Side-chain swaps in a nanobody against a Luteococcus NTF2-family protein

The target, a nuclear transport factor 2 family protein from Luteococcus: MTGLEQEGAGEQQELVELNRRIGEAESAADRDFFEALLCEQFVMQRPTGRLDDRAALLDGLATGAVRRTEQVKVQTFGERRAVVTCLVTKWQETEGGATGPGADAACFHNLRVFIRDGHAAPWRLLAWLNEPHPTR

The starting nanobody: QVQLQESGGGLVQAGGSLRLSCVASGRSVDLDFMVWFRQAPGKERKFVAAILDTFTFYAESVKGRFTISRDNAKNTVHLQMNSLKPEDTAVYYCHSHDDVTRSAYWGKGTQVTVSS

The two are predicted to dock like this:
């Protein structure tokens, strides 16, 4: 077994875990996580259409919402590029211990583009495009 | 240094088609990531379509009507816009980044006007 096949599977799982962690970090307003993750040239489109840069995302982090990340799909292009799509459901936790999204939950289709300097370097988030998605 | 130039905009009747082009020059064109945004009058700039290598991604409002493609031999990205609606009226911008300078770049935009 060559290291390339194991590296490819490990990269896919690494990116799956990273993208689930992004939702958790947003909900925790984890500034240190995003400072390490975001490229300097980072661009994000919010569901409203507003374009945020790195500073705007960092300054806008807030707690209060719960997020669930699903349908994480990873494609890699060579060693230094990846795209991830996922579905994120966002809601406020309700009194009484309900753990799932309620009728007012918002759902978003996400595209995230990652780069890194080489195989041993951490993935960094270059672009994040966010689109409202009908809830079920 | 990346330079982006859009073309192909114009006035078209509802139901018609237009093909936009974005020509990229400079070192970062080797990175293959290109995005189309649009800005309607009085509104914020909004995502339309993106391409990285063979991967494509579309805003829901254009899915099935617009197709993004890349011609690597000419460092050009296209946006084929079919079944155009008046709500597609906007200035269309292409966007990319330069990995060397760690900078983001925008074209100057091309106007698309769809008459009813």

The site lay mostly on the target's β-strands, where Val43, Leu51, Phe77, Val83, Leu111, Val113, Ile115, Leu126, Ala127 and Leu129 sat among polar residues such as Gln45, Arg81, His109 and Glu131. Glu40 and Gln41 occupied an adjoining loop. The nanobody, numbered sequentially here, met this surface with all three CDRs and part of its framework. Every structure and binding outcome below came from prediction, and none was measured. Each mutant was built on and compared with the template, the best design up to that point.

I'd call T54L a heavy loser for predicted binding. In CDR2, the nanobody's Thr54 had only grazed target Phe77. Leucine offered more hydrocarbon but found no lasting contact, and nearby nanobody Phe57 came away from target His109. These small changes did not account for so large a drop.

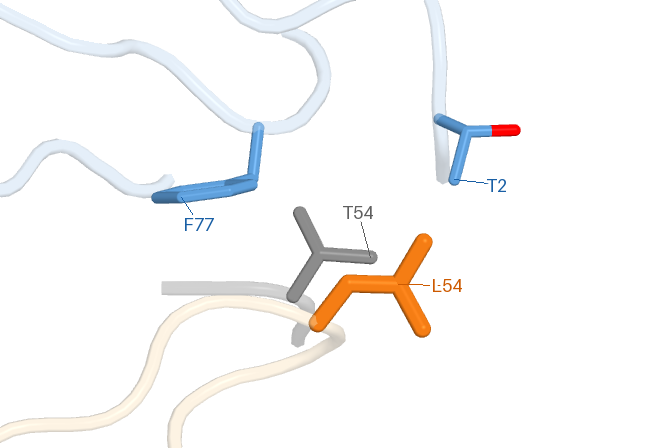
T54L beside target Thr2 and Phe77, with the old side chain gray, the new one orange and target residues blue. Only one of the repeated predictions is pictured each time, with dashes for its possible hydrogen bonds; the text counts only contacts that most of the models share.

The computed effect of F33E on binding was strongly unfavorable. Phe33 in CDR1 had rested on target Val113 and Ala127, and with glutamate there the nanobody could not be placed reliably. Those nonpolar side chains offered a carboxylate nothing in exchange for its water, which probably made the swap so costly.

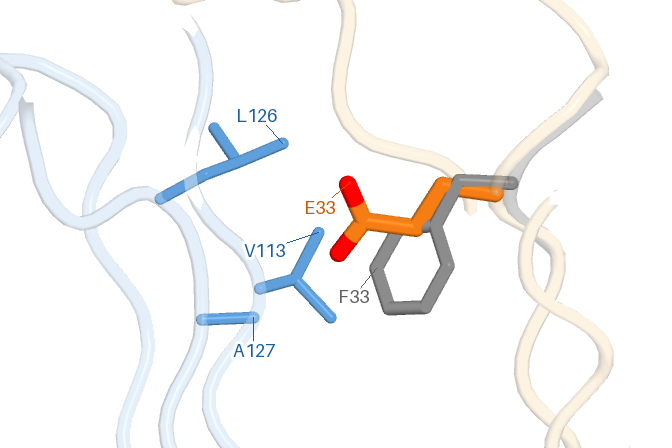
F33E, laid onto the earlier design's pose, with target Val113, Leu126 and Ala127.

With F55Y and F57L applied in CDR2, predicted binding was greatly reduced. Phe55 had covered target Phe77, Val83, Thr85 and Leu111; tyrosine kept Phe77 and Val83 but otherwise met polar Gln75. Phe57 had spanned target Thr85, His109 and Leu111, whereas leucine reached only Leu111. The pose shifted, separating nanobody Phe37 from target Leu51 and nanobody Leu52 from target Val83. Poorer nonpolar coverage was a likely cause, though neither swap was isolated.

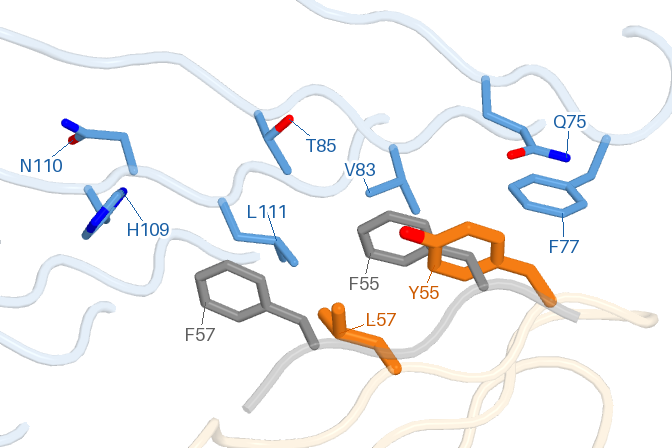
F55Y and F57L with target Gln75, Phe77, Val83, Thr85, His109 and Leu111.

The mutant carrying F57L and R102G was predicted to engage the target far less strongly than the template did. No dependable pose emerged. Arg102 in CDR3 had merely brushed target Glu40 and Gln41, so the loss of the well-packed Phe57 ring was the more obvious suspect, but glycine could also have loosened CDR3.

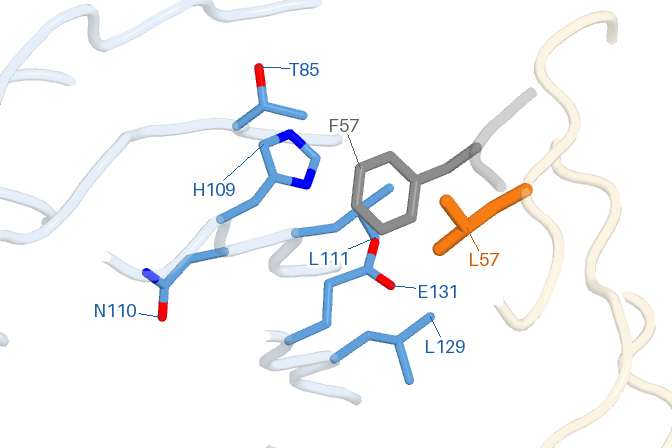
F57L with target Thr85, His109, Leu111, Leu129 and Glu131.

I'd call S103N neutral for predicted binding. Serine and asparagine at this CDR3 position both just touched target Gln41, as might be expected of small polar residues at the rim. Nanobody His97 gained packing on Gln41 while Phe57 lost target His109. The starting design remained the template.

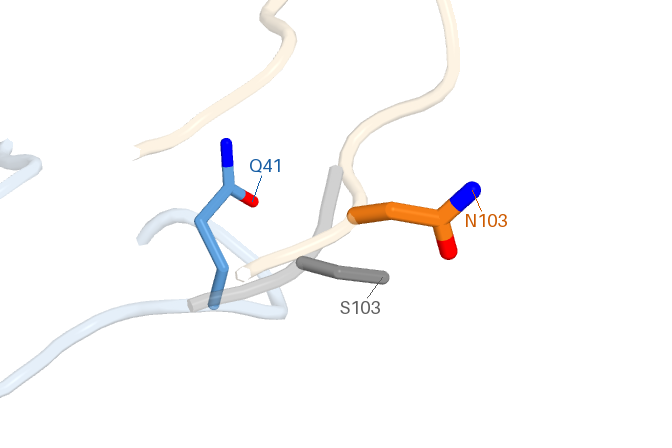
S103N next to target Gln41.

For R102W, the modelled effect on binding was unfavorable. Tryptophan traded arginine's faint contact with the target's Glu40–Gln41 loop for packing on Arg81, Ile115 and Leu126. Meanwhile nanobody Phe33 lost target Ala127, and Asp99 lost its salt bridge to target Arg81. The bulky ring seemed to win its contacts at the expense of existing ones.

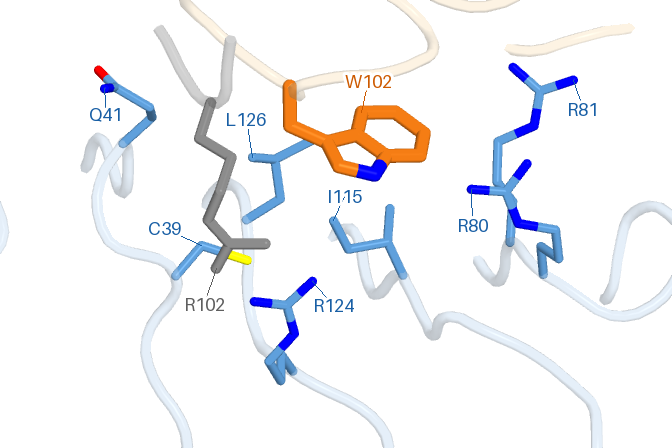
R102W among target Gln41, Arg80, Arg81, Ile115 and Leu126.

With F57Y, T101S and R102K applied, predicted binding was enhanced, and this mutant became the template. Tyr57 kept a ring against target His109 and Leu111 and added a hydrogen bond to His109, a plausible but unisolated source of the gain. In CDR3, Ser101 had no steady contact, like the threonine before it, and Lys102 lightly touched target Glu40, Gln41 and now Asp117. Nanobody Asp99 lost its bridge to target Arg81 and lay against Ile115, close to the like charge of Asp117.

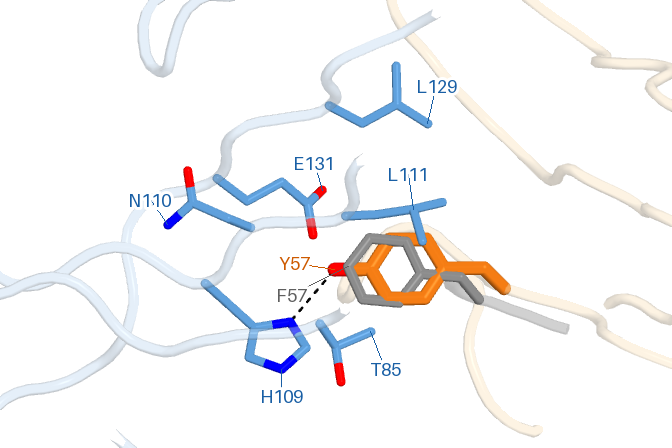
F57Y with target Thr85, His109, Leu111, Leu129 and Glu131.

The mutant with H97S and D99T in CDR3 was predicted to engage the target more strongly than the template did, and replaced it. Ser97 packed on target Leu126 as histidine had, and nanobody Phe33 now reached Leu126 too. Thr99 gave up aspartate's salt bridge to target Arg80, but stayed on Ile115 and removed the like-charge pairing with Asp117. Relief of that repulsion, or room freed by the smaller serine, could have explained the gain.

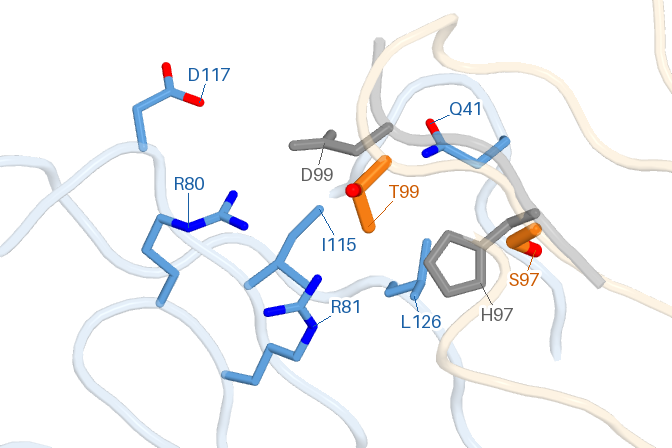
H97S and D99T with target Gln41, Arg80, Arg81, Ile115, Asp117 and Leu126.

I'd call S103P a loser for predicted binding. Proline lost serine's light touch on target Gln41, and nanobody Asp98 lost a backbone hydrogen bond to the same residue. Since asparagine had been tolerated here, proline's constrained backbone probably disturbed the way CDR3 lay against the target loop.

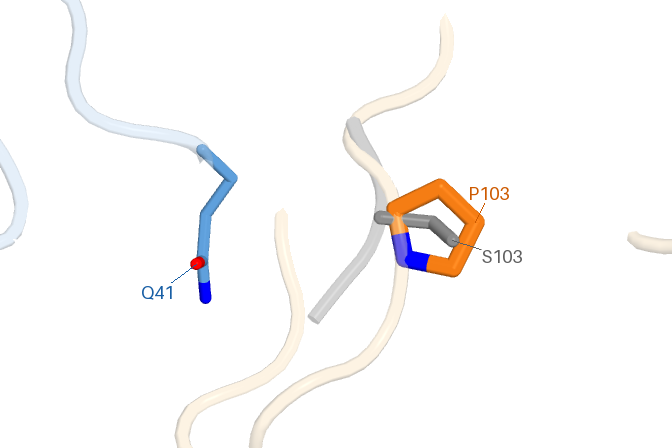
S103P next to target Gln41.

The computed effect of A59S on binding was favorable, and the swap joined the template. At the end of CDR2, serine only skimmed target Glu131, as alanine had. Around it, however, framework Phe47 gained packing on target Gln45 and Glu131, and nanobody Glu60 formed a backbone hydrogen bond to Glu131. The benefit therefore looked indirect, with a small polar residue helping its neighbors settle.

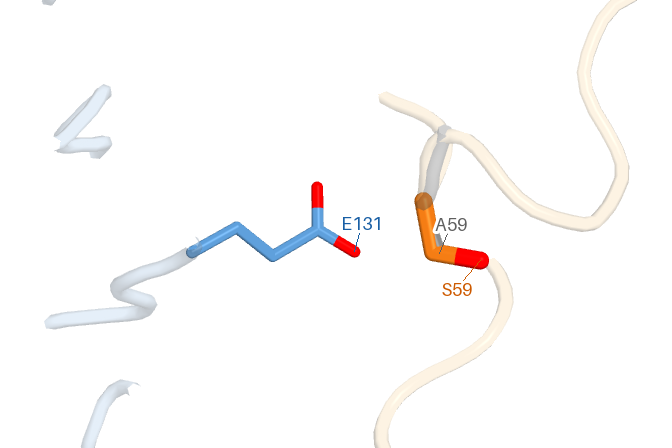
A59S beside target Glu131.

With K102G and S103E applied, predicted binding was reduced. Gly102 lost lysine's slight contact with target Glu40, both positions still grazed Gln41, and nanobody Thr99 gained packing on target Arg81. The contacts said little about the decline. Removing a positive charge and adding a negative one near acidic Glu40 might have contributed, as might a floppier loop.

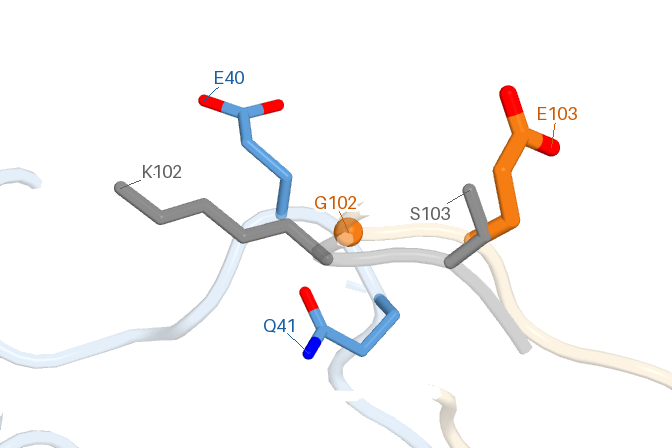
K102G and S103E with target Glu40 and Gln41.

The mutant combining F33Y, F55L and S103L was predicted to engage the target less strongly than the template did. Tyr33 preserved the packing on target Val113, Leu126 and Ala127, and Leu103 stayed marginal at Gln41. Leu55 kept target Phe77 but exchanged Val83 and Leu111 for Gln75. The framework also rearranged: Arg45 and Lys46 picked up target Leu51 and Gly49, while Arg45 lost its backbone hydrogen bond to Gln45 and Phe47 its packing on Gln45 and Glu131. Position 55 seemed the likeliest cause, without proof.

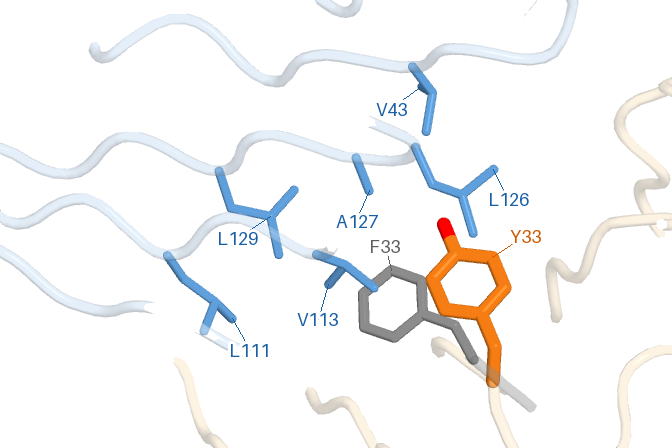
F33Y with target Val43, Leu111, Val113, Leu126, Ala127 and Leu129.

I'd call F55S, Y57E and S97G together a heavy loser for predicted binding. Ser55 hydrogen-bonded to target Gln75 and kept Phe77, but left Val83 and Leu111. Glu57 retained target Leu111 without Thr85, and Gly97 scarcely reached Leu126. Nanobody Phe47 shifted from target Gln45 and Glu131 to Leu111. A new hydrogen bond apparently could not pay for stripping both aromatic rings from a largely nonpolar surface.

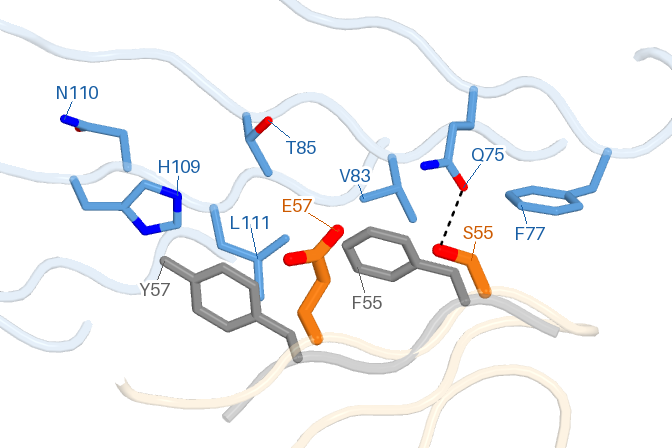
F55S and Y57E with target Gln75, Phe77, Val83, Thr85, His109 and Leu111.

For F55W, the modelled effect on binding was strongly unfavorable. Tryptophan packed on the same target residues as phenylalanine: Phe77, Val83 and Leu111. Yet nanobody Phe47 lost its packing on target Gln45 and Glu131, and Glu60 lost its backbone hydrogen bond to Glu131, undoing the contacts that had arrived with A59S. This single swap suggested that position 55 needed a particular shape, and that a larger ring disturbed the seating of the framework.

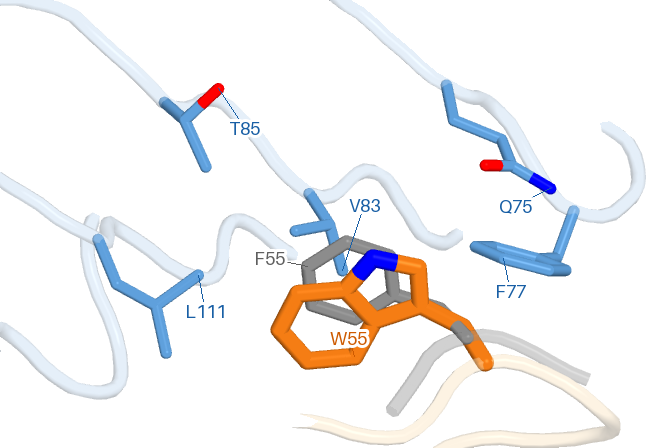
F55W with target Gln75, Phe77, Val83, Thr85 and Leu111.

With A104E applied, predicted binding was about maintained, and the template stayed as it was. Alanine at this CDR3 position had brushed target Gln41, and glutamate brushed Gln41 and Val43. The new charge presumably remained in water at the edge of the interface.

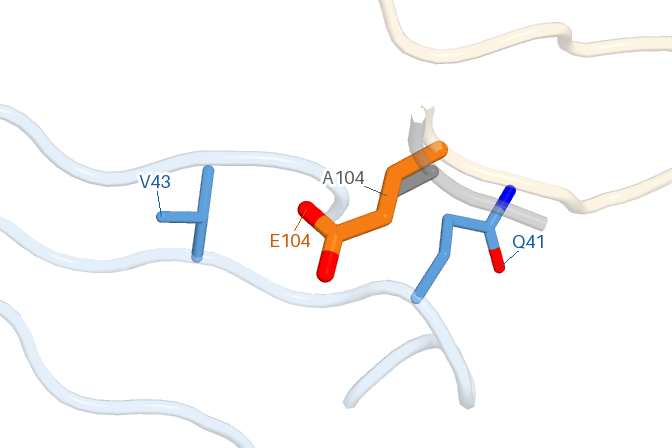
A104E with target Gln41 and Val43.

The mutant with D53W and Y57P in CDR2 was predicted to engage the target less strongly than the template did. Where Asp53 had packed only on target Phe77, tryptophan also spread across Arg81, Ala82, Val83, Val113 and Ile115. Pro57 kept target Leu111 but lost Thr85. Nanobody Arg45 and Phe47 again gave up their backbone hydrogen bond and packing, respectively, at target Gln45. Either the added bulk or the proline could have upset the fit.

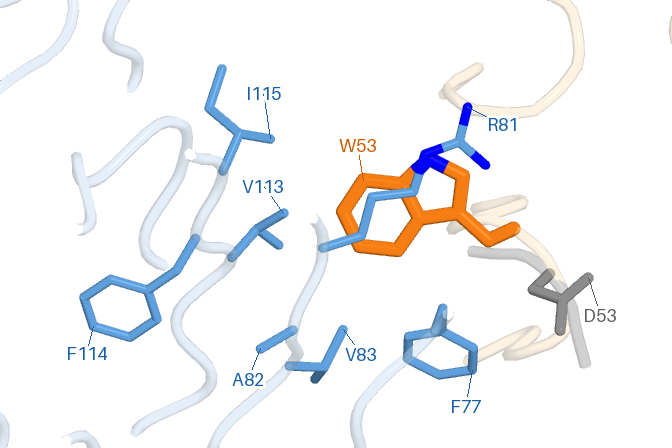
D53W with target Phe77, Arg81, Ala82, Val83, Val113 and Ile115.

I'd call L52W neutral for predicted binding. Leu52 in CDR2 had sat on target Phe77 and Val83. Tryptophan left Phe77, kept Val83 and reached Arg81, Val113 and Ile115, while nanobody Asp53 formed a salt bridge to Arg81. There seemed to be room for a larger hydrophobic group, but it brought no clear advantage and was not kept.

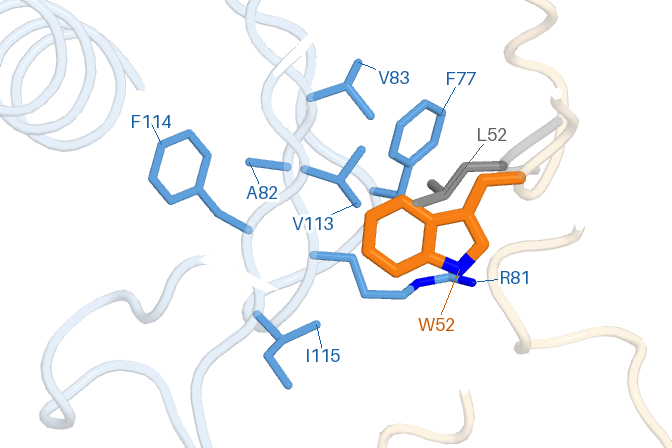
L52W with target Phe77, Arg81, Val83, Val113 and Ile115.

The computed effect of T99I on binding was essentially null, and threonine stayed. Both β-branched side chains packed on target Ile115, and nanobody Leu52 gained contact with target Arg81. Extra hydrophobicity at position 99 apparently added little once an uncharged residue was in place.

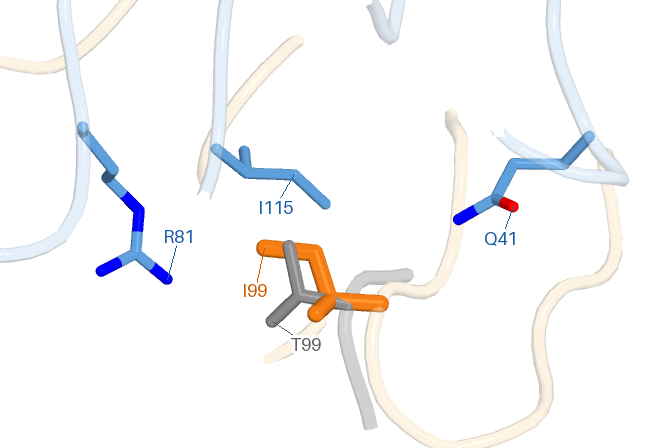
T99I with target Gln41, Arg81 and Ile115.

The best design was the template reached with A59S, carrying F57Y, A59S, H97S, D99T, T101S and R102K. Its predicted binding was far better than that of the start, and its interface was modelled with confidence.

Its sequence: QVQLQESGGGLVQAGGSLRLSCVASGRSVDLDFMVWFRQAPGKERKFVAAILDTFTYYSESVKGRFTISRDNAKNTVHLQMNSLKPEDTAVYYCHSSDTVSKSAYWGKGTQVTVSS

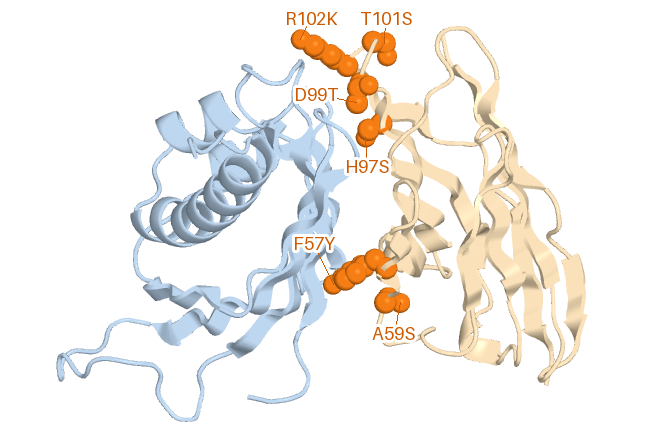
The whole final complex, with the target pale blue, the nanobody pale orange and side chains that differ from the start as orange spheres.

Overall, the predictions favored aromatic rings fitted to the target's nonpolar strands. Nanobody Phe33 covered target Val113, Leu126 and Ala127, where glutamate was very costly. Phe55 covered target Phe77, Val83 and Leu111, and every mutant that replaced it fared worse, though only tryptophan was tested alone. Position 57 did best as tyrosine, with leucine, glutamate and proline appearing only in losing combinations. Its final contacts were target Thr85 and Leu111, so the earlier hydrogen bond to His109 was not a constant feature. Position 52 accepted leucine or tryptophan over target Val83.

The framework carried another part of the modelled interface. Phe37 and Trp106 lay on target Leu51, while Arg45, Lys46, Phe47 and Glu60 held the region around target Gln45 and Glu131, apparently helped by Ser59. In CDR1, Asp32 paired with target Arg81. In CDR3, the predictions favored the combination of a small Ser97 on target Leu126 and an uncharged residue at 99 on Ile115, with Asp98 keeping its backbone hydrogen bond to target Gln41. Positions 103 and 104 tolerated asparagine and glutamate, respectively.

The predictions argued against charge on the nonpolar patch, leucine at 54, proline at 103 and tryptophan at 55 or 102. They favored added bulk nowhere in particular, and a side chain's new contacts counted for little when the rest of the interface loosened around it.